Shaping a nanobody for a DUF3168 protein

The target is a bacterial protein containing a DUF3168 domain. Its binding site combines a helical face with neighbouring loops and part of a strand.

Target sequence: MSYLNSKQACITHLINNLPSGLTTADIAFENRKFDPSGKDLWLAAYFIPASTEMMGKSATDKDEQRGIFQISVFVSLNSEEFDNAQLTAIDELISAFKYNTQMVYNTQTVTTLESTVNTGSESEAWYQRDVSINYLTFSSR

Starting nanobody: QLQLVESGGGLVQAGGSMRLSCAASRNIADDAVGWHRQAPGKQRELVAKILDDVLNYADSVKGRFTISRDNTKNTVYLQMNSLKVEDTAVYYCAAFDLDTLENYWGQGTQVTVSS

Here is the predicted structure of the unmutated complex.
């Protein structure tokens, strides 16, 4: 129950706060086909739940859930223009998911914590940087 | 499966108005829905979208175009006012299904703005 709504809260917030020029057709979602051919910049989104902790022992007490919503930003290789576009998109994402942002879906509230930007990595066709957004939410037992 | 069918396109004089409609084959209240356009020789671009009550417009159409929807009719509208020749394009209805995470497109309707 809470995992699905928590994932949907993160995805809904991303879709409402996409970097300039992007649409949902530019996002690779987990377990879905996606073809990045012909794109200059595209995203991949990952919902990575990590832990659940009891906040009490009663049936009405809630559990604390933590995890990472990761947004990977891909650009074409070997151009300062694409490097700048990638970092610009990352700045917009960090602003949209800044510390203590409330993301809501079906009465589930997911609160963002700190974000980190990982060291870039290169594949054959793409240069990738990841925005890792820690989150906190509470679920009914 | 979601089918989208646009209507309402055609020829209009510059400065005129036109309303596009997009009929959906199911309820789309929970989908991200919107309009895109593609002019000859250009890439398809977002014109307007709705998700919940959050509206987004391209800068080139702000103040002139209005997106709306009627969830009882499963229909999305684009009201286009103060039309310019550069608004000439094929206009596509689009939806993104939040449950399946899939994108759907209509066949498109031609809008031609003459000077």
């Amino acid at each position: 129950m809470s995992y699905l709504n928590s994932k949907q809260a993160c995805i809904t917030h991303l879709i409402n706060n996409l970097p300039s020029g992007l649409t949902t057709a530019d996002i690779a979602f987990e377990n879905r086909k996606f073809d990045p051919s012909g794109k200059d910049l595209w995203l991949a989104a990952y919902f990575i739940p990590a832990s659940t902790e009891m906040m009490g022992k009663s049936a009405t007490d809630k559990d604390e859930q933590r995890g990472i919503f990761q947004i990977s930003v891909f650009v074409s290789l070997n151009s300062e223009e694409f490097d700048n576009a990638q970092l610009t998109a990352i700045d917009e994402l960090i602003s949209a998911f800044k510390y203590n942002t409330q993301m809501v879906y079906n009465t589930q509230t997911v609160t963002t914590l700190e974000s980190t930007v990982n060291t870039g990595s290169e594949s054959e066709a793409w240069y990738q940087r990841d925005v890792s957004i820690n989150y906190l939410t509470f679920s009914s037992r | 499966q979601l089918q989208l069918v646009e209507s309402g396109g055609g020829l209009v004089q510059a400065g005129g108005s036109m309303r596009l409609s997009c009929a959906a084959s199911r309820n789309i209240a929970d989908d991200a829905v919107g309009w895109h356009r593609q002019a000859p020789g250009k890439q398809r671009e977002l014109v307007a979208k709705i998700l919940d009550d959050v509206l987004n417009y391209a800068d080139s159409v702000k103040g002139r175009f209005t997106i709306s929807r009627d969830n009882t009719k499963n229909t999305v509208y684009l009201q286009m006012n103060s039309l310019k020749v550069e608004d000439t394009a094929v206009y596509y209805c689009a939806a993104f299904d939040l449950d399946t995470l899939e994108n759907y497109w209509g066949q498109g309707t031609q809008v031609t703005v003459s000077s």

All structures and binding changes here come from computer prediction, not from laboratory measurement. Numbering is sequential along each chain and follows no antibody scheme.

At the start, the binder's CDR2 lies against the helical face: L51 touches target T12, I15 and N16, and K49 hydrogen-bonds to the backbone of target I15. In CDR3, F96 rests on target I15, T24 and F29, L101 meets target I11, F29 and R32, and N103 hydrogen-bonds to target T24. Each candidate makes swaps in the reference, meaning the best binder so far.

Problem: Does L98H/D99S/L101I/N103S improve binding to the target?

Solution: No, it makes predicted binding much worse, and the binder cannot be placed reliably. These CDR3 swaps replace both L101's nonpolar side chain and N103's hydrogen-bonding amide. Either change could matter, but neither is tested alone.

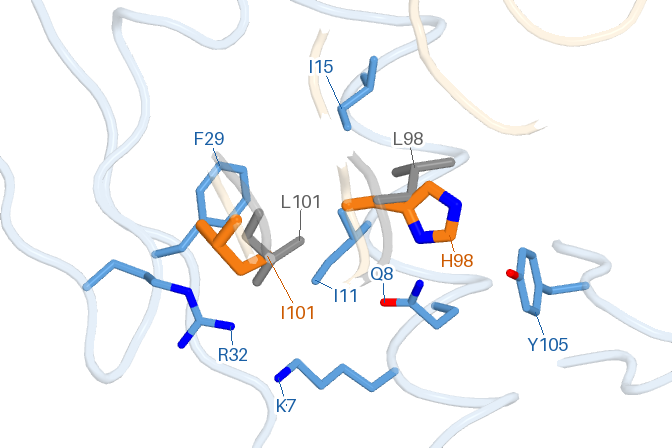
L101I and L98H overlaid on the reference pose near target Q8, I11 and F29, with old side chains gray, new ones orange and target residues blue. The close-ups each come from a single predicted structure, whose polar contacts are dashed; the text follows the consensus of the predictions, so the two can differ.

Problem: What's the binding verdict on V51 and I98, introduced as L51V/L98I?

Solution: Favorable: stronger predicted binding. The shorter V51 keeps target I15 and N16 but gives up T12, while I98 preserves the backbone hydrogen bond to target Q8. Binder K49 moves its bond from target I15 to L22, and framework residues Q43 and L46 reach target G38 and T23, respectively. The gain may come from this altered seating. This candidate becomes the reference.

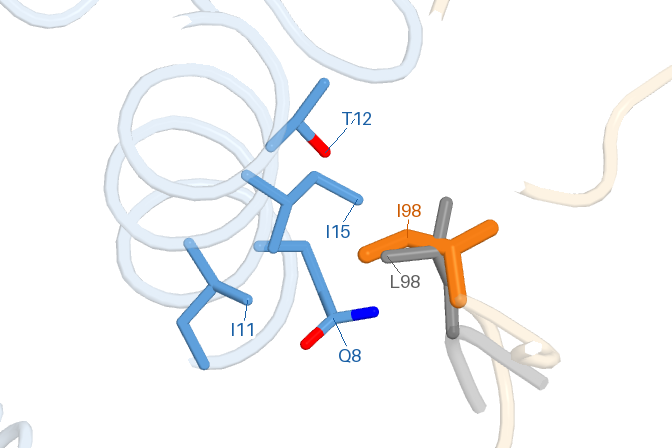
L98I beside target Q8, I11, T12 and I15.

Problem: Does D99R/L101Y reduce how well the binder holds onto the target?

Solution: Yes, the predicted hold is reduced. Y101 adds contacts with target K7, Q8 and R32, including a hydrogen bond to Q8. However, R99 loses the aspartate's hydrogen bond to target Y105, and the new framework contacts disappear. Those losses may outweigh the ring's wider reach.

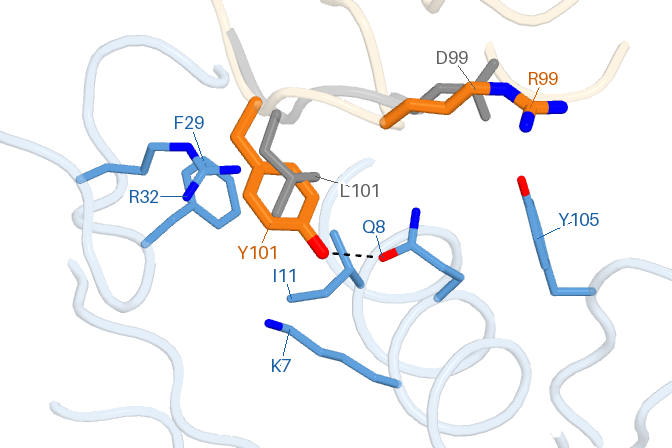
L101Y and D99R near target K7, Q8, R32 and Y105.

Problem: Does F96V/D99K/L101P/N103M improve binding?

Solution: No, predicted binding is far worse, with no dependable pose. Valine cannot cover as much surface as F96, proline constrains the loop, and methionine lacks the amide that N103 offers target T24. Any of these could contribute.

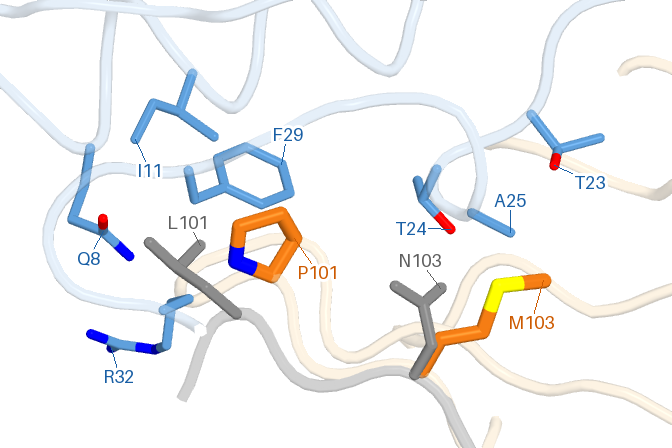
L101P and N103M overlaid on the reference pose near target I11, T24, A25 and F29.

Problem: What's the verdict on V51N/D52H/F96S?

Solution: Unfavorable: much weaker predicted binding, and an uncertain placement. Binder V51 and F96 both cover target I15, so making them polar plausibly leaves that hydrophobic side chain poorly matched. The effect of replacing D52, which lies against target N16, cannot be separated out.

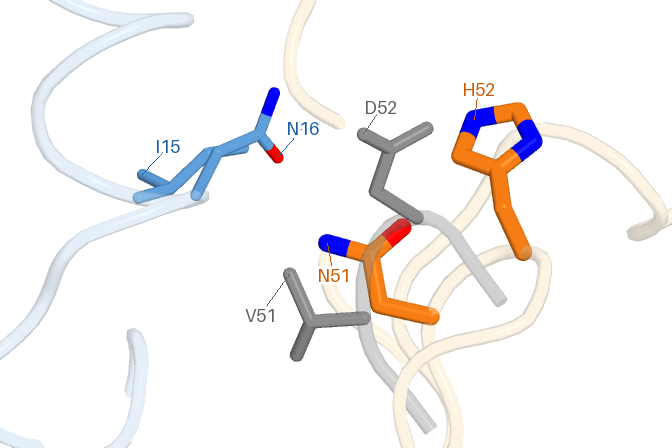
V51N and D52H overlaid on the reference pose beside target I15 and N16.

Problem: Does A32S/V51L/D52E loosen the binder's hold?

Solution: Yes, the modelled hold weakens. In CDR1, S32 only grazes target I15. Binder positions 51 and 52 both lose target N16, although V54 picks it up. Binder W105 also leaves target A25, so the combined losses may explain the decline.

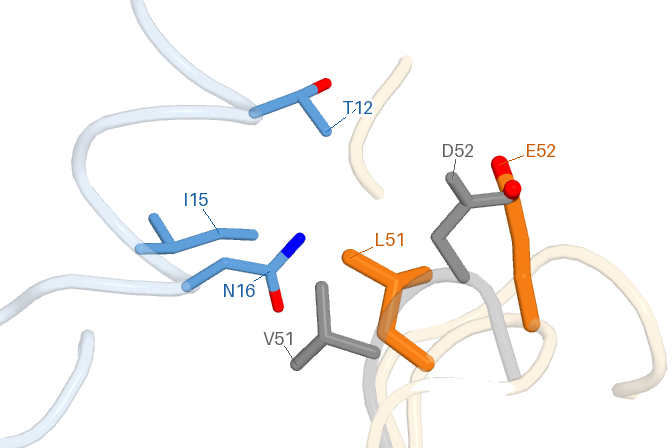
V51L and D52E near target T12, I15 and N16, with the old binder overlaid on the new pose.

Problem: Does V51L/D52P improve binding?

Solution: No, it makes predicted binding worse. L51 keeps target I15 and N16, but P52 makes no lasting contact. As in the previous candidate, binder K49 and W105 let go of target L22 and A25, suggesting that CDR2 swaps affect how the whole binder sits.

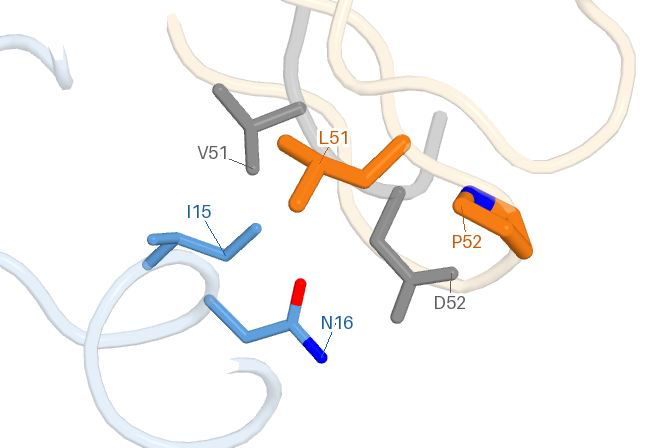
V51L and D52P beside target I15 and N16.

Problem: What's the binding verdict on V51L/D52F/T100E/L101Y?

Solution: Favorable: stronger computed binding. F52 lays its ring against target T12 and Y105, where aspartate touched only N16. Y101 gives up target I11 but spans K7, Q8, F29 and R32 and hydrogen-bonds to Q8. L51 keeps the valine's partners, and E100 keeps the backbone bond to target R32.

Because L51 and Y101 have each appeared in weaker candidates, F52's aromatic packing is a plausible source of the gain, though it is not isolated. All four swaps enter the reference.

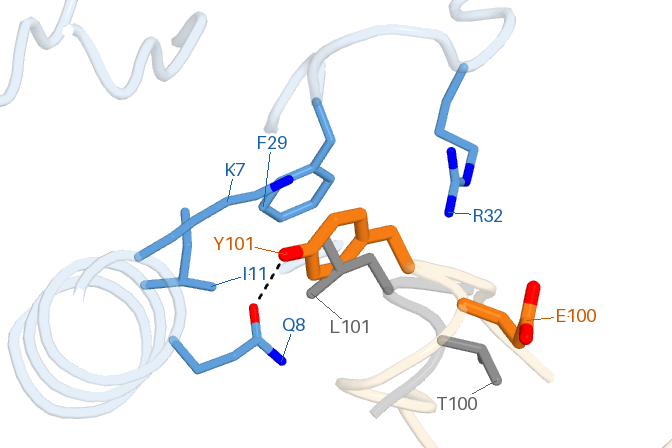
L101Y and T100E near target K7, Q8, F29 and R32.

Problem: Does F52D/D99Y/E100T/Y101L reduce the binder's hold?

Solution: Yes, the predicted hold is reduced. Y99 rests against target Y105 and hydrogen-bonds to it, but D52 loses target T12 and Y105, and L101 loses target K7 and Q8. One new ring apparently does not make up for the two removed.

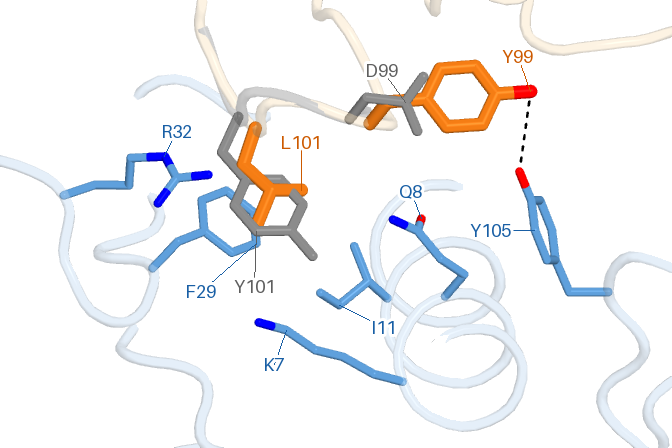
Y101L and D99Y near target K7, Q8, F29 and Y105.

Problem: Does D30N/F52N/E100T/Y101L improve binding?

Solution: No, computed binding is far worse. The same two rings go: N52 makes no stable contact, and L101 retreats to target I11, F29 and R32. Position 30 stays clear of the target. The steeper fall may reflect having no Y99 to cover target Y105.

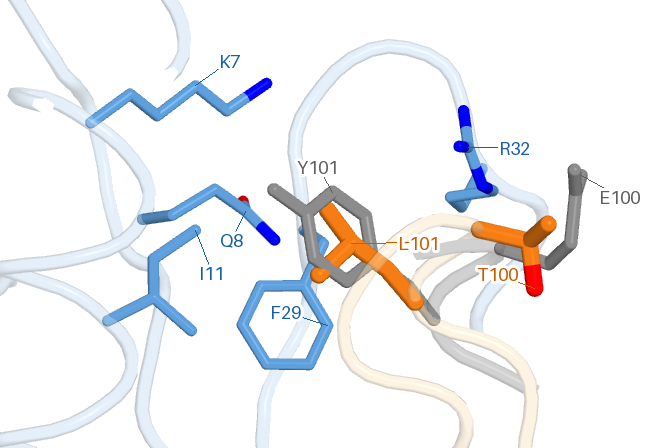
Y101L and E100T near target Q8, I11, F29 and R32.

Problem: What's the verdict on L51D/D99L/N103H?

Solution: Unfavorable: far weaker predicted binding, without a trustworthy pose. D51 would put a charge against hydrophobic target I15, and H103 may not reproduce asparagine's bonds to target T24. Both seem likelier causes than replacing the lightly engaged D99.

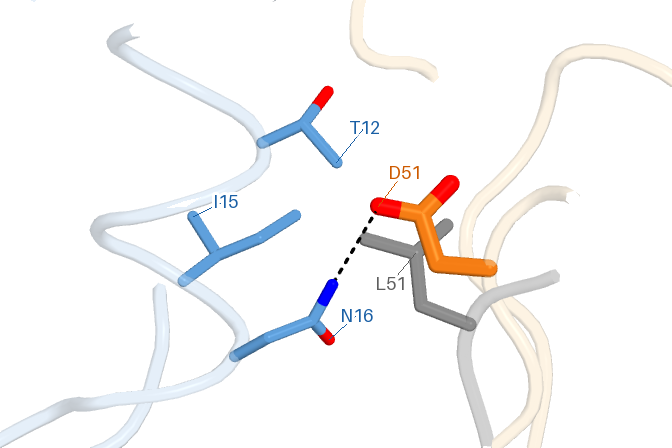
L51D beside target T12, I15 and N16.

Problem: Does D30Y/D53G/D99R reduce how well the binder holds on?

Solution: No, the predicted hold becomes firmer. Y30 brings CDR1 against target Y105, where the aspartate had no steady partner. Position 53 remains out of contact, and R99, like D99, only brushes the target. The added aromatic contact is the simplest explanation, although glycine's flexibility or the loss of negative charge could help. All three swaps join the reference.

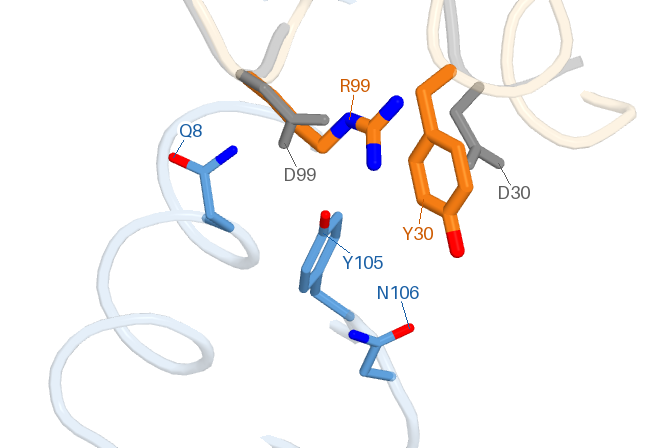
D99R and D30Y near target Q8, Y105 and N106.

Problem: Does Y30N/N56R/F96Y/R99K improve binding?

Solution: No, predicted binding is much worse, and no reliable complex emerges. The swaps remove Y30's ring from target Y105 and replace N56, which hydrogen-bonds to the backbone of target N16. Y96 also adds a hydroxyl that may fit poorly near target I15 and F29.

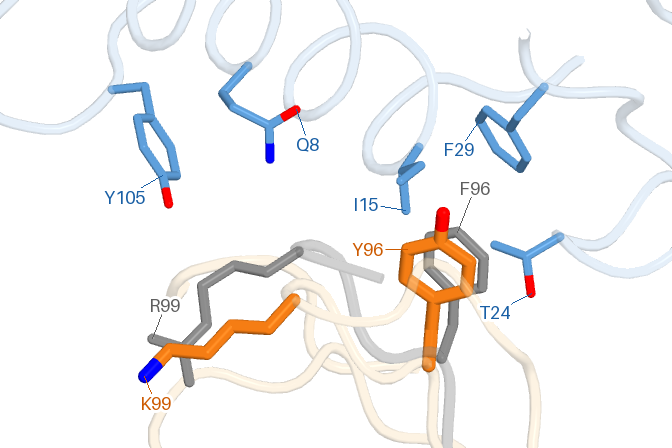
F96Y and R99K overlaid on the reference pose near target I15, T24, F29 and Y105.

Problem: What's the binding verdict on L51I/F52V/F96L/R99Y?

Solution: Unfavorable: much weaker modelled binding, with the pose in doubt. Binder positions 51, 52 and 96 all stay hydrophobic, which suggests that their size and shape matter too, though Y99 may share the blame.

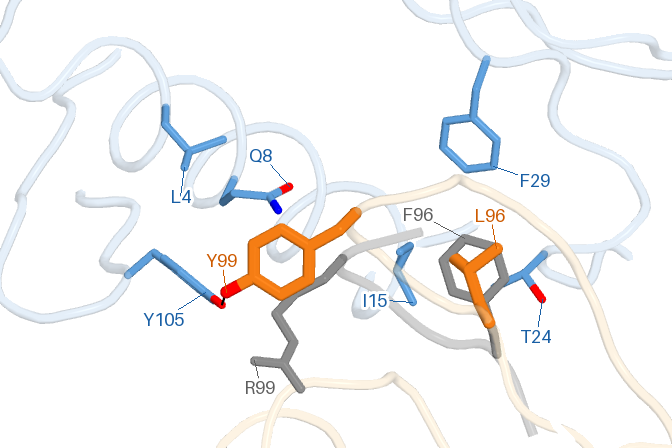
F96L and R99Y near target Q8, I15, F29 and Y105.

Problem: Does A29S/V54K/R99E/Y101L loosen the binder's hold?

Solution: Yes, the predicted hold is greatly reduced. S29 stays off the target, and K54 still touches target N16. E99 gains a hydrogen bond to target Y105, and binder E102 forms a salt bridge with target R32. Yet L101 loses target K7 and Q8, and binder N56 loses its bond to target N16. These losses appear to count for more.

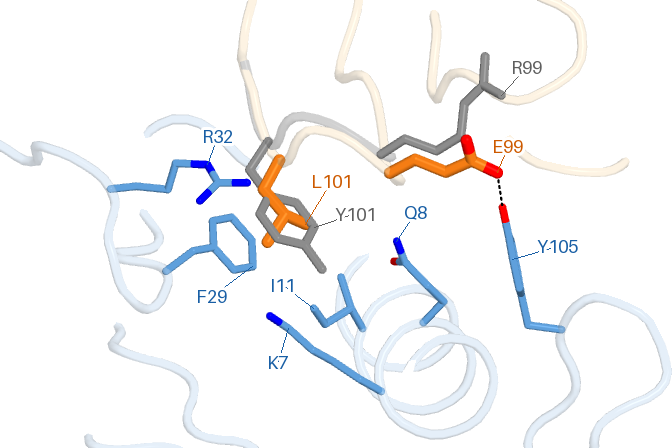
Y101L and R99E near target K7, Q8, R32 and Y105.

Problem: Does F52M/R99K improve binding?

Solution: No, it makes predicted binding far worse. M52 still meets target T12 and Y105, and K99 remains peripheral. Binder N56 loses its bond to target N16 and Y101 its packing against target Q8, but other contacts form. The contacts do not readily explain so large a drop.

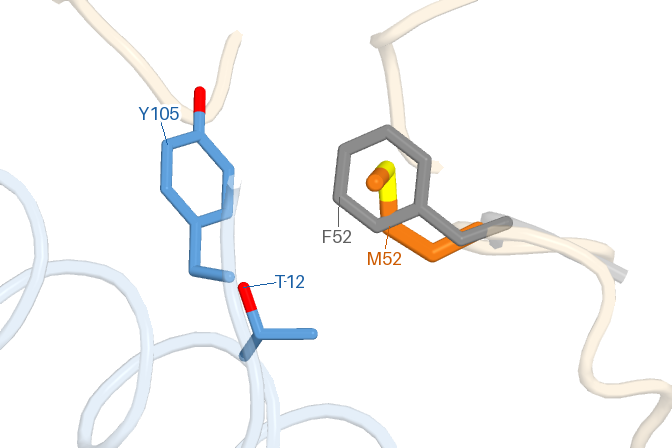
F52M beside target T12 and Y105.

The best design overall is the reference produced by D30Y/D53G/D99R. It differs from the start by D30Y/D52F/D53G/L98I/D99R/T100E/L101Y and is predicted to bind far better, with a confidently modelled interface.

Final nanobody: QLQLVESGGGLVQAGGSMRLSCAASRNIAYDAVGWHRQAPGKQRELVAKILFGVLNYADSVKGRFTISRDNTKNTVYLQMNSLKVEDTAVYYCAAFDIREYENYWGQGTQVTVSS

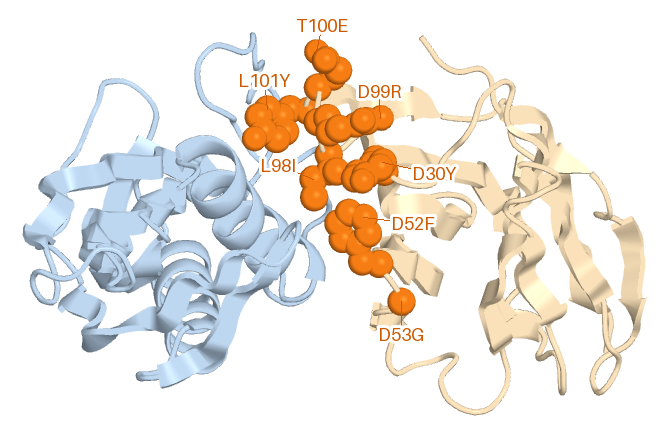
The whole final complex, with the target pale blue, the binder pale orange and side chains that differ from the start as orange spheres.

For this target, the predictions favor a hydrophobic center: phenylalanine at binder position 96, over target I15 and F29, and leucine or valine at binder position 51. Around it they favor aromatic rings, with F52 on target T12 and Y105, Y30 on target Y105, and Y101 across target K7, Q8, F29 and R32. Binder N103, N56 and K49 supply hydrogen bonds to target T24, N16 and I15, respectively, while binder positions 98 and 100 bond through their backbones and accept more than one side chain.

The predictions discourage replacing F96 or N103, making position 51 polar, or giving up the aromatic rings, even when binder position 99 gains a hydrogen bond in exchange. Every candidate combines several swaps, so each preference is an inference from the pattern as a whole.